The surface that this binder covers on SKIP19, an F-box protein from Arabidopsis thaliana, is built mainly from helices, with a few loop residues alongside. The binder is a nanobody, whose three variable loops are called CDR1, CDR2 and CDR3.

Target sequence: MASSSSPPAAMEVGESTNWTELPPELTSAILHRLGAIEILENAQKVCRSWRRVCKDPSMWRKIDMHNLGDLDDMDYNLEIMCRHAVDRSQGGLVDIGIWYFGTVDLLNYIAHRSSNLRSLRLIRCSQITDDGFVEAVVKLPLEELELSYCSFSVESLRVVGQCCLNMKTLKLNKHPQKENDDDALAIAETMPKLRHLQLCGNGLSDTGLNAILDNCSNLEHLDLRRCFNVNLVGDLQKRCFESVKVVRHPNDSIHDIDIGSSEDEDPYDFSDIDLMSGDDDFEGYYDFSGASDFSDYDQFDF

Starting nanobody: QVQLQESGGGLVQAGGSLRLSCAASEREFKAFTMGWYRQAPGKEREFVATISRSGSTNYADSVKGRFTISRDNAKNTVYLQMNSLKPEDTAVYYCAADWVTPLEDFDHWGQGTQVTVSS

The predicted pose of the binder on its target:
């Protein structure tokens, strides 16, 4: 389906702006605000100047494949589109985010062509096996990893921590889990250089949190939203606030976490981080084991 | 990477027909716009036909009604059926592929296949 994306609001100096005559640097700045899909499907068709900028490897140092998960023929087109974007980076890719369509084959394609990849974000990628994930990721010099609503084992997390020795940012977001410290202990054991840790919906207890604080002495940001098995009071609360610069509490708003398609949800949108608190209509967890011992969560993430 | 291989060129008398084929190496090439271009000796490469991923076609005026572009997504192949050939159609024919229908500079090109139309 063709999108009729309009040019940005005309706030610039000058009366009639001809977008095709902008200097390449300004064109690049405008196009950097677009995701890969918009660039490949639309922006490169505008004129020769825009197409030349869209083909410049510097435009592809960061690839954002954000999508709504409902595009026509999307599994085929999105994977091929992603490979094309990776090719345009000419080995200079440092940051890539993939929603929904990620596969082991695609991860291997990226890993073979992106030896300097520092940041990998996988959101709702259910087709990637633990073995395939580990095999691809341990070859990469990752400093930043996001696994949001993916079903990777704690063993996979441990191997990644053992092999990616400079991990500084980890986002491991899940639907709220039953009490389980396995992730926290693996993080504490293998990722001592972390500066930023987001564990939305994690099942960790006070024990797991203490293990993280004991071993991740460089931690600057700790996000415990939806970690309902942590009781952040007393000595533990004092320890957190004295050791970590920014702490998000279990009941804080989650409007800035990519939890699914919604009209206001954009992981690269920095507009307002504390007012999207209208999502108070959930209980239990969404994609847990499916065992009979959990409540039904069903509205927020889908 | 997409690699393109043309075939089906050759020598034919004026008024005759040829069918060119272009096989793509990419398993699922159905996401690409495919095109045919040609270059006669001493001339610039010129547009012949395109077919979008949805099947929409476009033709150069000089070949409308005589040439038909089609695609077979199961075989990863695009075809150019050339009927009522004229000596002016003599050229090297190139297959091209791109994510979109670009203005001029398709990302991927084949090696070319020679078509010679004798009077």
């Amino acid at each position: 389906m063709a999108s009729s994306s309009s040019p940005p609001a005309a706030m610039e100096v000058g009366e009639s702006t001809n977008w095709t005559e902008l200097p390449p640097e300004l064109t690049s700045a405008i196009l950097h605000r677009l995701g890969a899909i918009e660039i490949l499907e639309n922006a490169q068709k505008v004129c020769r100047s825009w197409r030349r900028v869209c083909k410049d490897p510097s435009m592809w140092r960061k690839i954002d494949m954000h999508n709504l998960g409902d595009l026509d023929d999307m599994d085929y087109n999105l994977e091929i589109m992603c490979r094309h974007a990776v090719d345009r980076s000419q080995g200079g890719l440092v940051d890539i985010g993939i929603w929904y369509f990620g596969t082991v084959d695609l991860l291997n394609y990226i890993a073979h062509r992106s030896s300097n990849l520092r940041s990998l974000r996988l959101i709702r990628c259910s087709q990637i096996t633990d073995d395939g994930f580990v095999e691809a990721v341990v070859k990469l010099p990752l400093e930043e990893l996001e696994l949001s609503y993916c079903s990777f084992s704690v063993e996979s997390l441990r191997v990644v921590g053992q092999c990616c020795l400079n991990m500084k940012t980890l986002k491991l977001n899940k639907h709220p889990q039953k009490e389980n410290d396995d992730d926290a202990l693996a993080i504490a054991e293998t990722m001592p250089k972390l500066r930023h840790l987001q564990l939305c919906g994690n099942g960790l207890s006070d024990t797991g949190l203490n293990a993280i604080l004991d071993n991740c002495s460089n931690l600057e940001h700790l996000d415990l939203r939806r970690c309902f098995n942590v009781n952040l009071v007393g000595d533990l609360q004092k320890r957190c606030f004295e050791s970590v610069k920014v702490v998000r509490h279990p009941n804080d708003s989650i409007h800035d976490i990519d939890i699914g398609s919604s009209e206001d949800e954009d992981p690269y949108d920095f507009s307002d981080i504390d007012l999207m608190s209208g999502d108070d209509d959930f209980e239990g967890y969404y994609d847990f084991s499916g065992a009979s011992d959990f409540s039904d969560y069903d509205q927020f993430d889908f | 990477q997409v690699q393109l291989q043309e075939s089906g060129g050759g020598l034919v008398q004026a008024g005759g027909s040829l069918r060119l084929s272009c096989a793509a190496s990419e398993r699922e090439f159905k996401a690409f716009t495919m095109g045919w271009y040609r270059q006669a000796p001493g001339k610039e490469r010129e547009f012949v036909a395109t077919i979008s991923r949805s099947g929409s076609t476009n033709y150069a005026d000089s070949v409308k009604g005589r040439f038909t572009i089609s695609r077979d997504n199961a075989k990863n192949t695009v075809y150019l059926q050339m009927n009522s050939l004229k000596p002016e159609d003599t050229a090297v024919y190139y297959c091209a592929a791109d994510w979109v229908t670009p203005l001029e500079d398709f990302d991927h090109w084949g090696q070319g296949t020679q078509v010679t139309v004798s009077s």

Every structure and outcome here is a computed prediction, and none has been tested in the laboratory. Residues are numbered sequentially along each chain, not by an antibody scheme. Each step edits the best design so far, the incumbent, and is compared with it.

## Step 1: E104Q

What happens when Glu104 in the binder's CDR3 loses its charge?

With E104Q, predicted affinity decreases. Glutamine keeps roughly the shape of glutamate but ends in a neutral amide. Neither version is placed reliably on the target, so contacts cannot explain the difference. The starting design remains the incumbent.

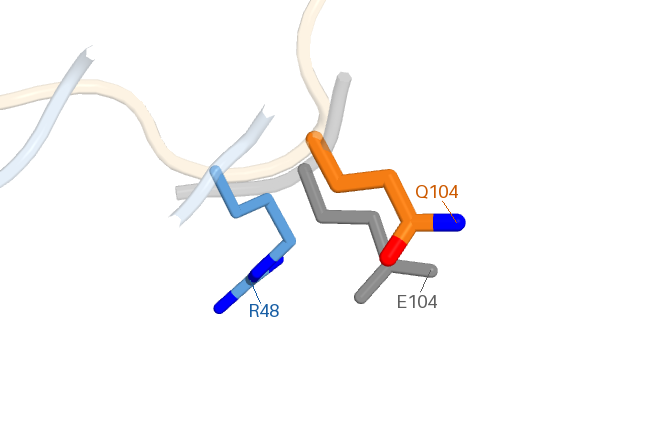
E104Q with target Arg48, the old binder laid onto the new pose; the old side chain is gray, the new one orange and the target residue blue. These views use one predicted model apiece and draw its polar contacts as dashes; the text goes by what most predictions agree on, which may be fewer bonds.

## Step 2: A31F

How does a phenyl ring compare with the methyl group of Ala31 in the binder's CDR1?

A31F is predicted to bind worse, and alanine stays. Phenylalanine offers more nonpolar surface, but the binder's position is uncertain both before and after, leaving the cause open.

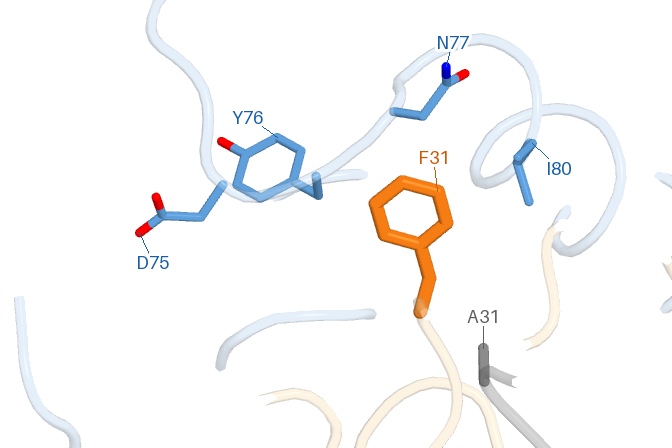
A31F with target Asp75, Tyr76, Asn77 and Ile80.

## Step 3: D98Q

What does a longer, neutral side chain do in place of Asp98 in the binder's CDR3?

D98Q makes the nanobody less likely to bind, by the model. Again there is no dependable arrangement of either complex to interpret, and the edit is dropped.

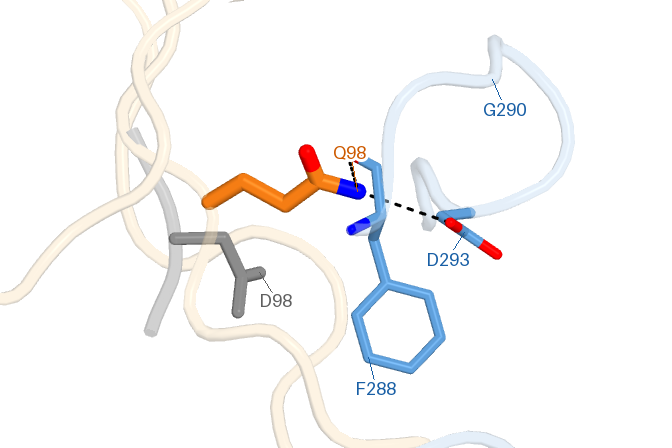
D98Q with target Phe288, Gly290 and Asp293, the old binder laid onto the new pose.

## Step 4: A31W

How does tryptophan fare at binder position 31?

Predicted affinity increases with A31W, and this design becomes the incumbent. The binder now takes a well-defined position, with Trp31 lying against target Tyr76, Asn77 and Ile80. Since phenylalanine does not help, an aromatic ring alone seems insufficient. The broader indole may cover this patch more fully.

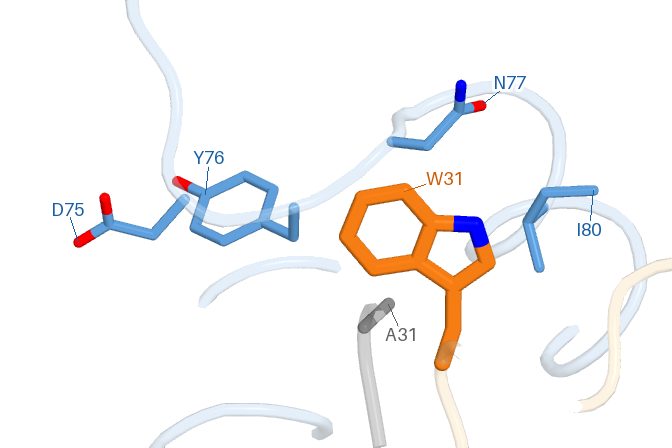
A31W with target Asp75, Tyr76, Asn77 and Ile80.

## Step 5: W31R

What if the same position carries arginine, which is also large but positively charged?

W31R is predicted to bind far worse. The packing against target Tyr76, Asn77 and Ile80 gives way to an uncertain placement of the whole binder. A flexible, charged chain is probably a poor substitute for a broad, rigid ring system, and Trp31 is kept.

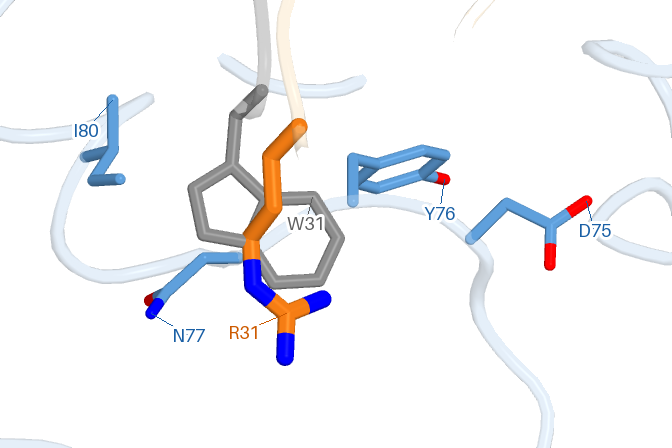
W31R with target Asp75, Tyr76, Asn77 and Ile80.

## Step 6: D98S

How does the design respond to a small hydroxyl side chain at binder position 98?

D98S sharply decreases predicted affinity and is set aside. In the incumbent, Asp98 forms a salt bridge with target Arg51, whereas the serine variant has no settled position. Serine and glutamine differ in size but both lack the negative charge, which suggests that charge matters here.

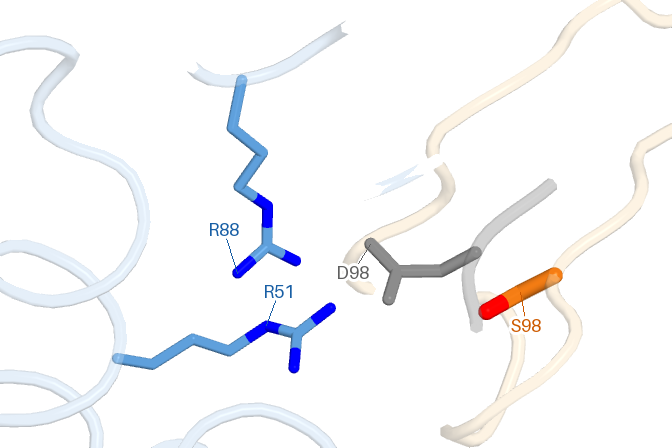
D98S with target Arg51 and Arg88.

## Step 7: E28M

What follows from making Glu28 in the binder's CDR1 nonpolar?

By the model, the E28M variant is much less likely to bind, so glutamate stays. Glu28 rests against target Ile80, a neighbour that might seem to suit methionine, yet the edited binder cannot be placed with confidence. That contact does not account for the loss.

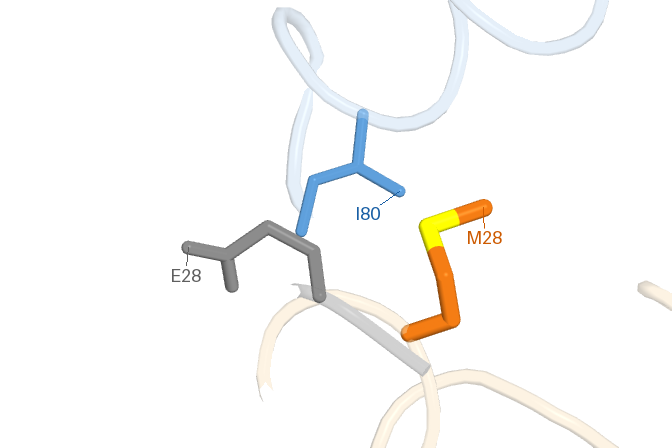
E28M with target Ile80.

## Step 8: D105N

Does it matter whether position 105 in the binder's CDR3 is an acid or an amide?

D105N is predicted to bind worse and is not kept. Asp105 makes salt bridges and backbone hydrogen bonds with target Arg51 and Lys55, and also leans on Arg51. With asparagine, the binder's placement becomes unreliable. An amide can still form hydrogen bonds, so the missing charge is the likely cause.

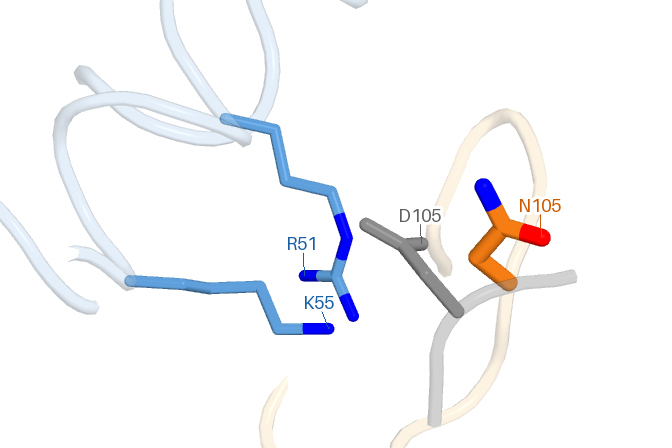
D105N with target Arg51 and Lys55.

## Step 9: S54L

What is the effect of a bulkier, hydrophobic residue at Ser54 in the binder's CDR2?

S54L brings a large decrease in predicted affinity, and serine is retained. Ser54 has no consistent contact with the target, and the leucine variant has no clear binding position. An effect on the loop's shape is possible, but the contacts offer no explanation.

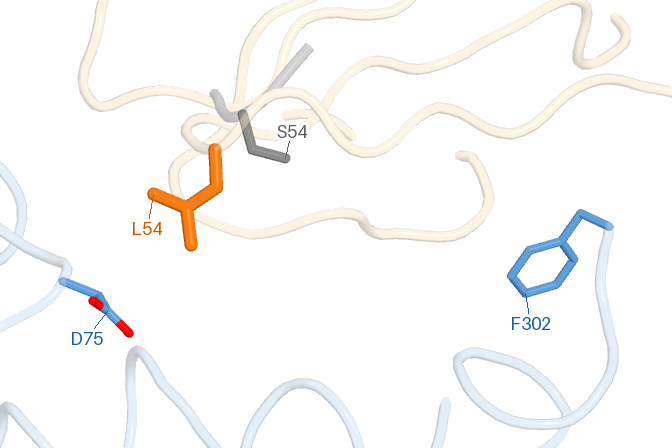
S54L with target Asp75 and Phe302.

## Step 10: H108Y

How does tyrosine compare with His108 at the end of the binder's CDR3?

H108Y is predicted to bind far better and joins A31W in the incumbent. His108 only grazes target His84. Tyr108 packs against target His84 and Asp87 and hydrogen bonds to both, plausibly because its ring and hydroxyl reach farther.

Other contacts shift too. Binder Arg27 gains packing against target Arg83, a salt bridge with Asp87 and a hydrogen bond to Tyr109. Meanwhile binder Glu28 leaves target Ile80, and binder Asp107 loses its salt bridge with target Arg51.

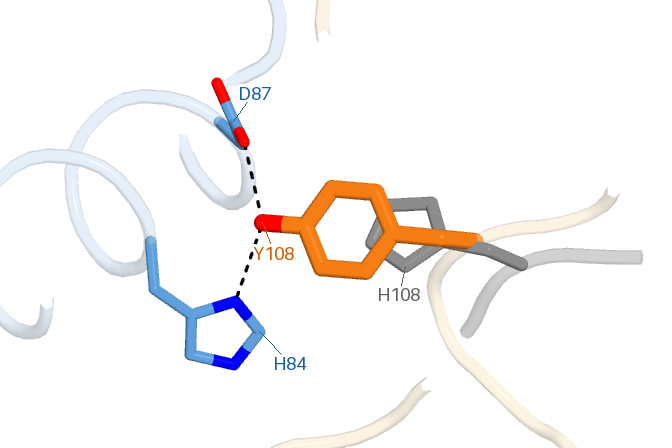
H108Y with target His84 and Asp87.

## Step 11: F32Y/V100D

What happens when the binder takes a hydroxyl on Phe32 in CDR1 together with an acid in place of Val100 in CDR3?

With F32Y/V100D, predicted affinity increases greatly, and both edits are carried forward. Tyr32 preserves the ring's packing against target Ile80 and His84 and adds a hydrogen bond to His84. Where Val100 sits against target Gln44 and Lys45, Asp100 forms a salt bridge with Lys45. Each edit supplies a polar partner for a nearby side chain, but because they come together, neither can be credited alone.

Elsewhere, binder Glu26 pairs with target Arg83 and touches Tyr109, and binder Arg27 meets target Ile80. Target Arg51 loses its packing with binder Pro102 and Asp105, along with its salt bridge to the latter.

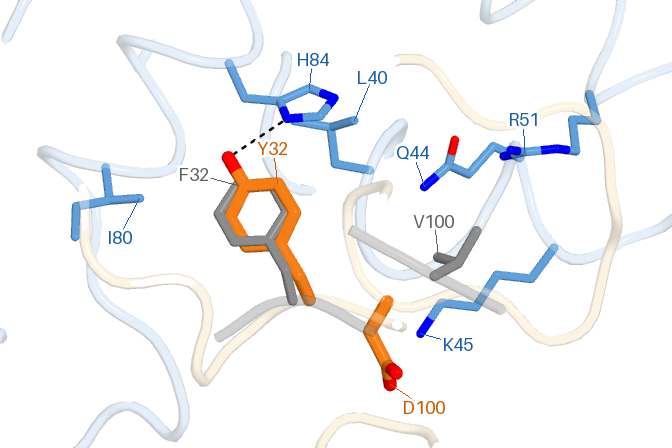
F32Y/V100D with target Leu40, Gln44, Lys45, Arg51, Ile80 and His84.

## Step 12: R53K

Are arginine and lysine interchangeable at position 53 in the binder's CDR2?

R53K leaves the design less likely to bind, by the model, and arginine stays. Arg53 forms a salt bridge with target Glu41, while Lys53 instead hydrogen bonds to the backbone of target Asp75. As the charge is unchanged, arginine's reach and forked tip may be what suits Glu41. New contacts appear elsewhere, including binder Leu103 against target Arg48, but binder Glu26 parts from target Arg83 and Tyr109, and binder Trp99 from target Tyr76.

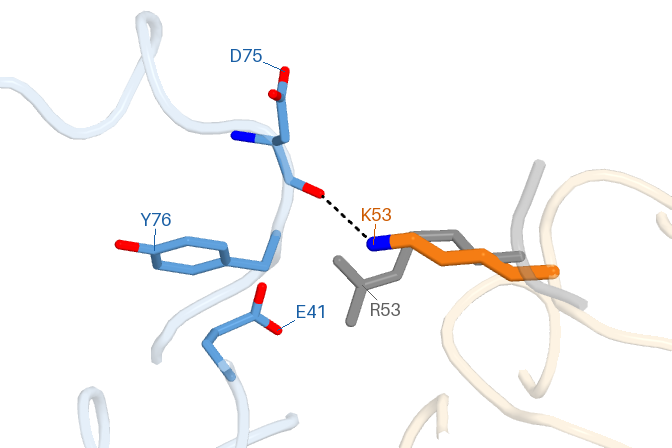
R53K with target Glu41, Asp75 and Tyr76.

## Step 13: W99Y

What does exchanging one aromatic residue for another do at Trp99 in the binder's CDR3?

Predicted affinity decreases steeply with W99Y, so the incumbent stands. Trp99 nestles among target Leu40, Tyr76, Ile80, Met81 and His84 and hydrogen bonds to Glu41. Tyr99 keeps that bond and adds a backbone hydrogen bond with target Gln44, but no longer reaches Tyr76 or Ile80. The smaller ring probably underfills this largely nonpolar site. Like charges also draw close, with binder Arg53 near target Lys45 and binder Asp100 near target Glu41.

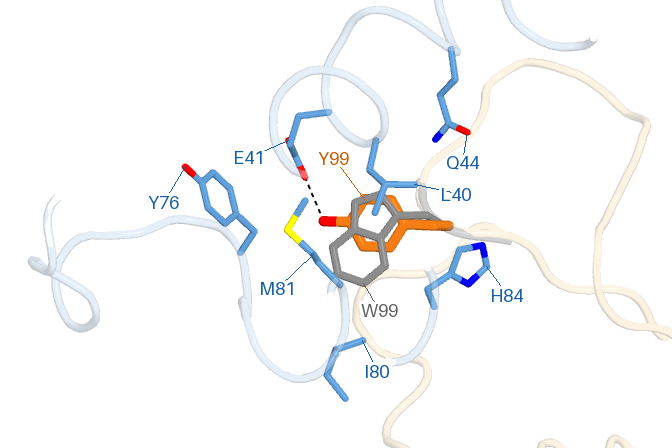
W99Y with target Leu40, Glu41, Gln44, Tyr76, Ile80, Met81 and His84.

## Step 14: D98Y

How does an aromatic side chain fare at binder position 98?

D98Y is predicted to bind much worse and is discarded. In this incumbent, Asp98 forms salt bridges with target Arg51, Lys55 and Arg88 and a hydrogen bond with His84. Tyr98 merely brushes Arg51, and its neighbour Trp99 loses contact with target Tyr76. As with glutamine and serine, the simplest inference is that this basic cluster needs a negative partner.

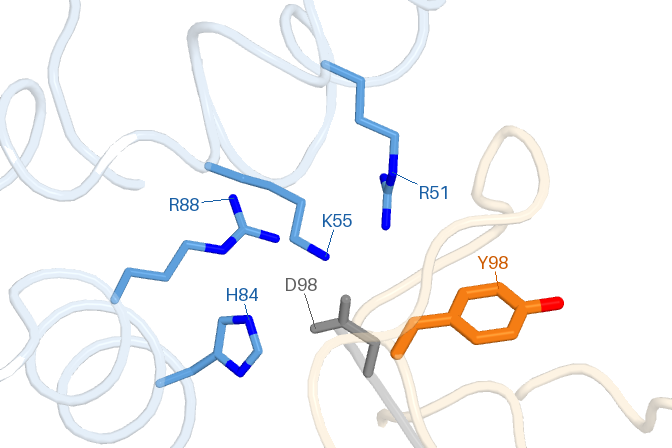
D98Y with target Arg51, Lys55, His84 and Arg88.

## The resulting design

The best design overall is the incumbent from step 11, carrying A31W/F32Y/V100D/H108Y. It is predicted to bind far better than the start, and its interface is modelled with confidence.

Final nanobody: QVQLQESGGGLVQAGGSLRLSCAASEREFKWYTMGWYRQAPGKEREFVATISRSGSTNYADSVKGRFTISRDNAKNTVYLQMNSLKPEDTAVYYCAADWDTPLEDFDYWGQGTQVTVSS

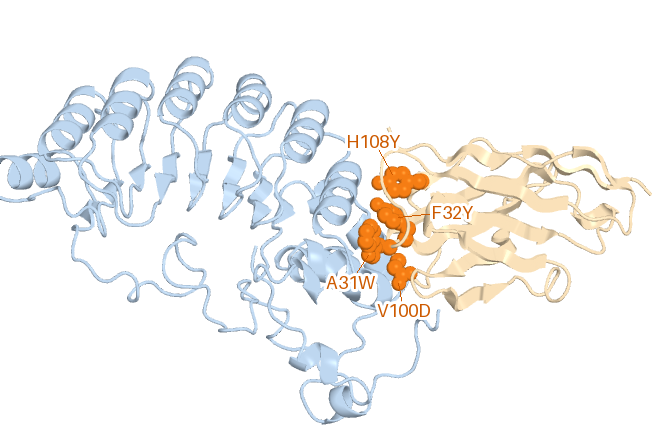
The whole final complex, with the target pale blue, the binder pale orange and the side chains that differ from the start as orange spheres.

## What SKIP19 wants from a binder

The predictions favor an acidic CDR3 facing the target's basic residues. Binder Asp98 sits among target Arg51, Lys55 and Arg88, Glu104 pairs with target Arg48, and Asp105 lies against target Lys55. Every neutral replacement tried at these positions lowers predicted affinity. Binder Asp100 and Asp107 fit the same pattern, though neither is tested alone.

They also favor particular aromatic side chains on the binder: tryptophans at 31 and 99 around target Tyr76 and Ile80, and tyrosine at 108 to pack and hydrogen bond with target His84 and Asp87. Binder Tyr32 likewise combines packing with a hydrogen bond, but is supported only together with Asp100. Opposite target Glu41, arginine is preferred to lysine at binder position 53.

By the model, the binder edits to avoid are those that neutralize the CDR3 acids, put a smaller ring at 31 or 99, or place arginine at 31. Methionine at 28 and leucine at 54 are also disfavored, although the contacts do not show why.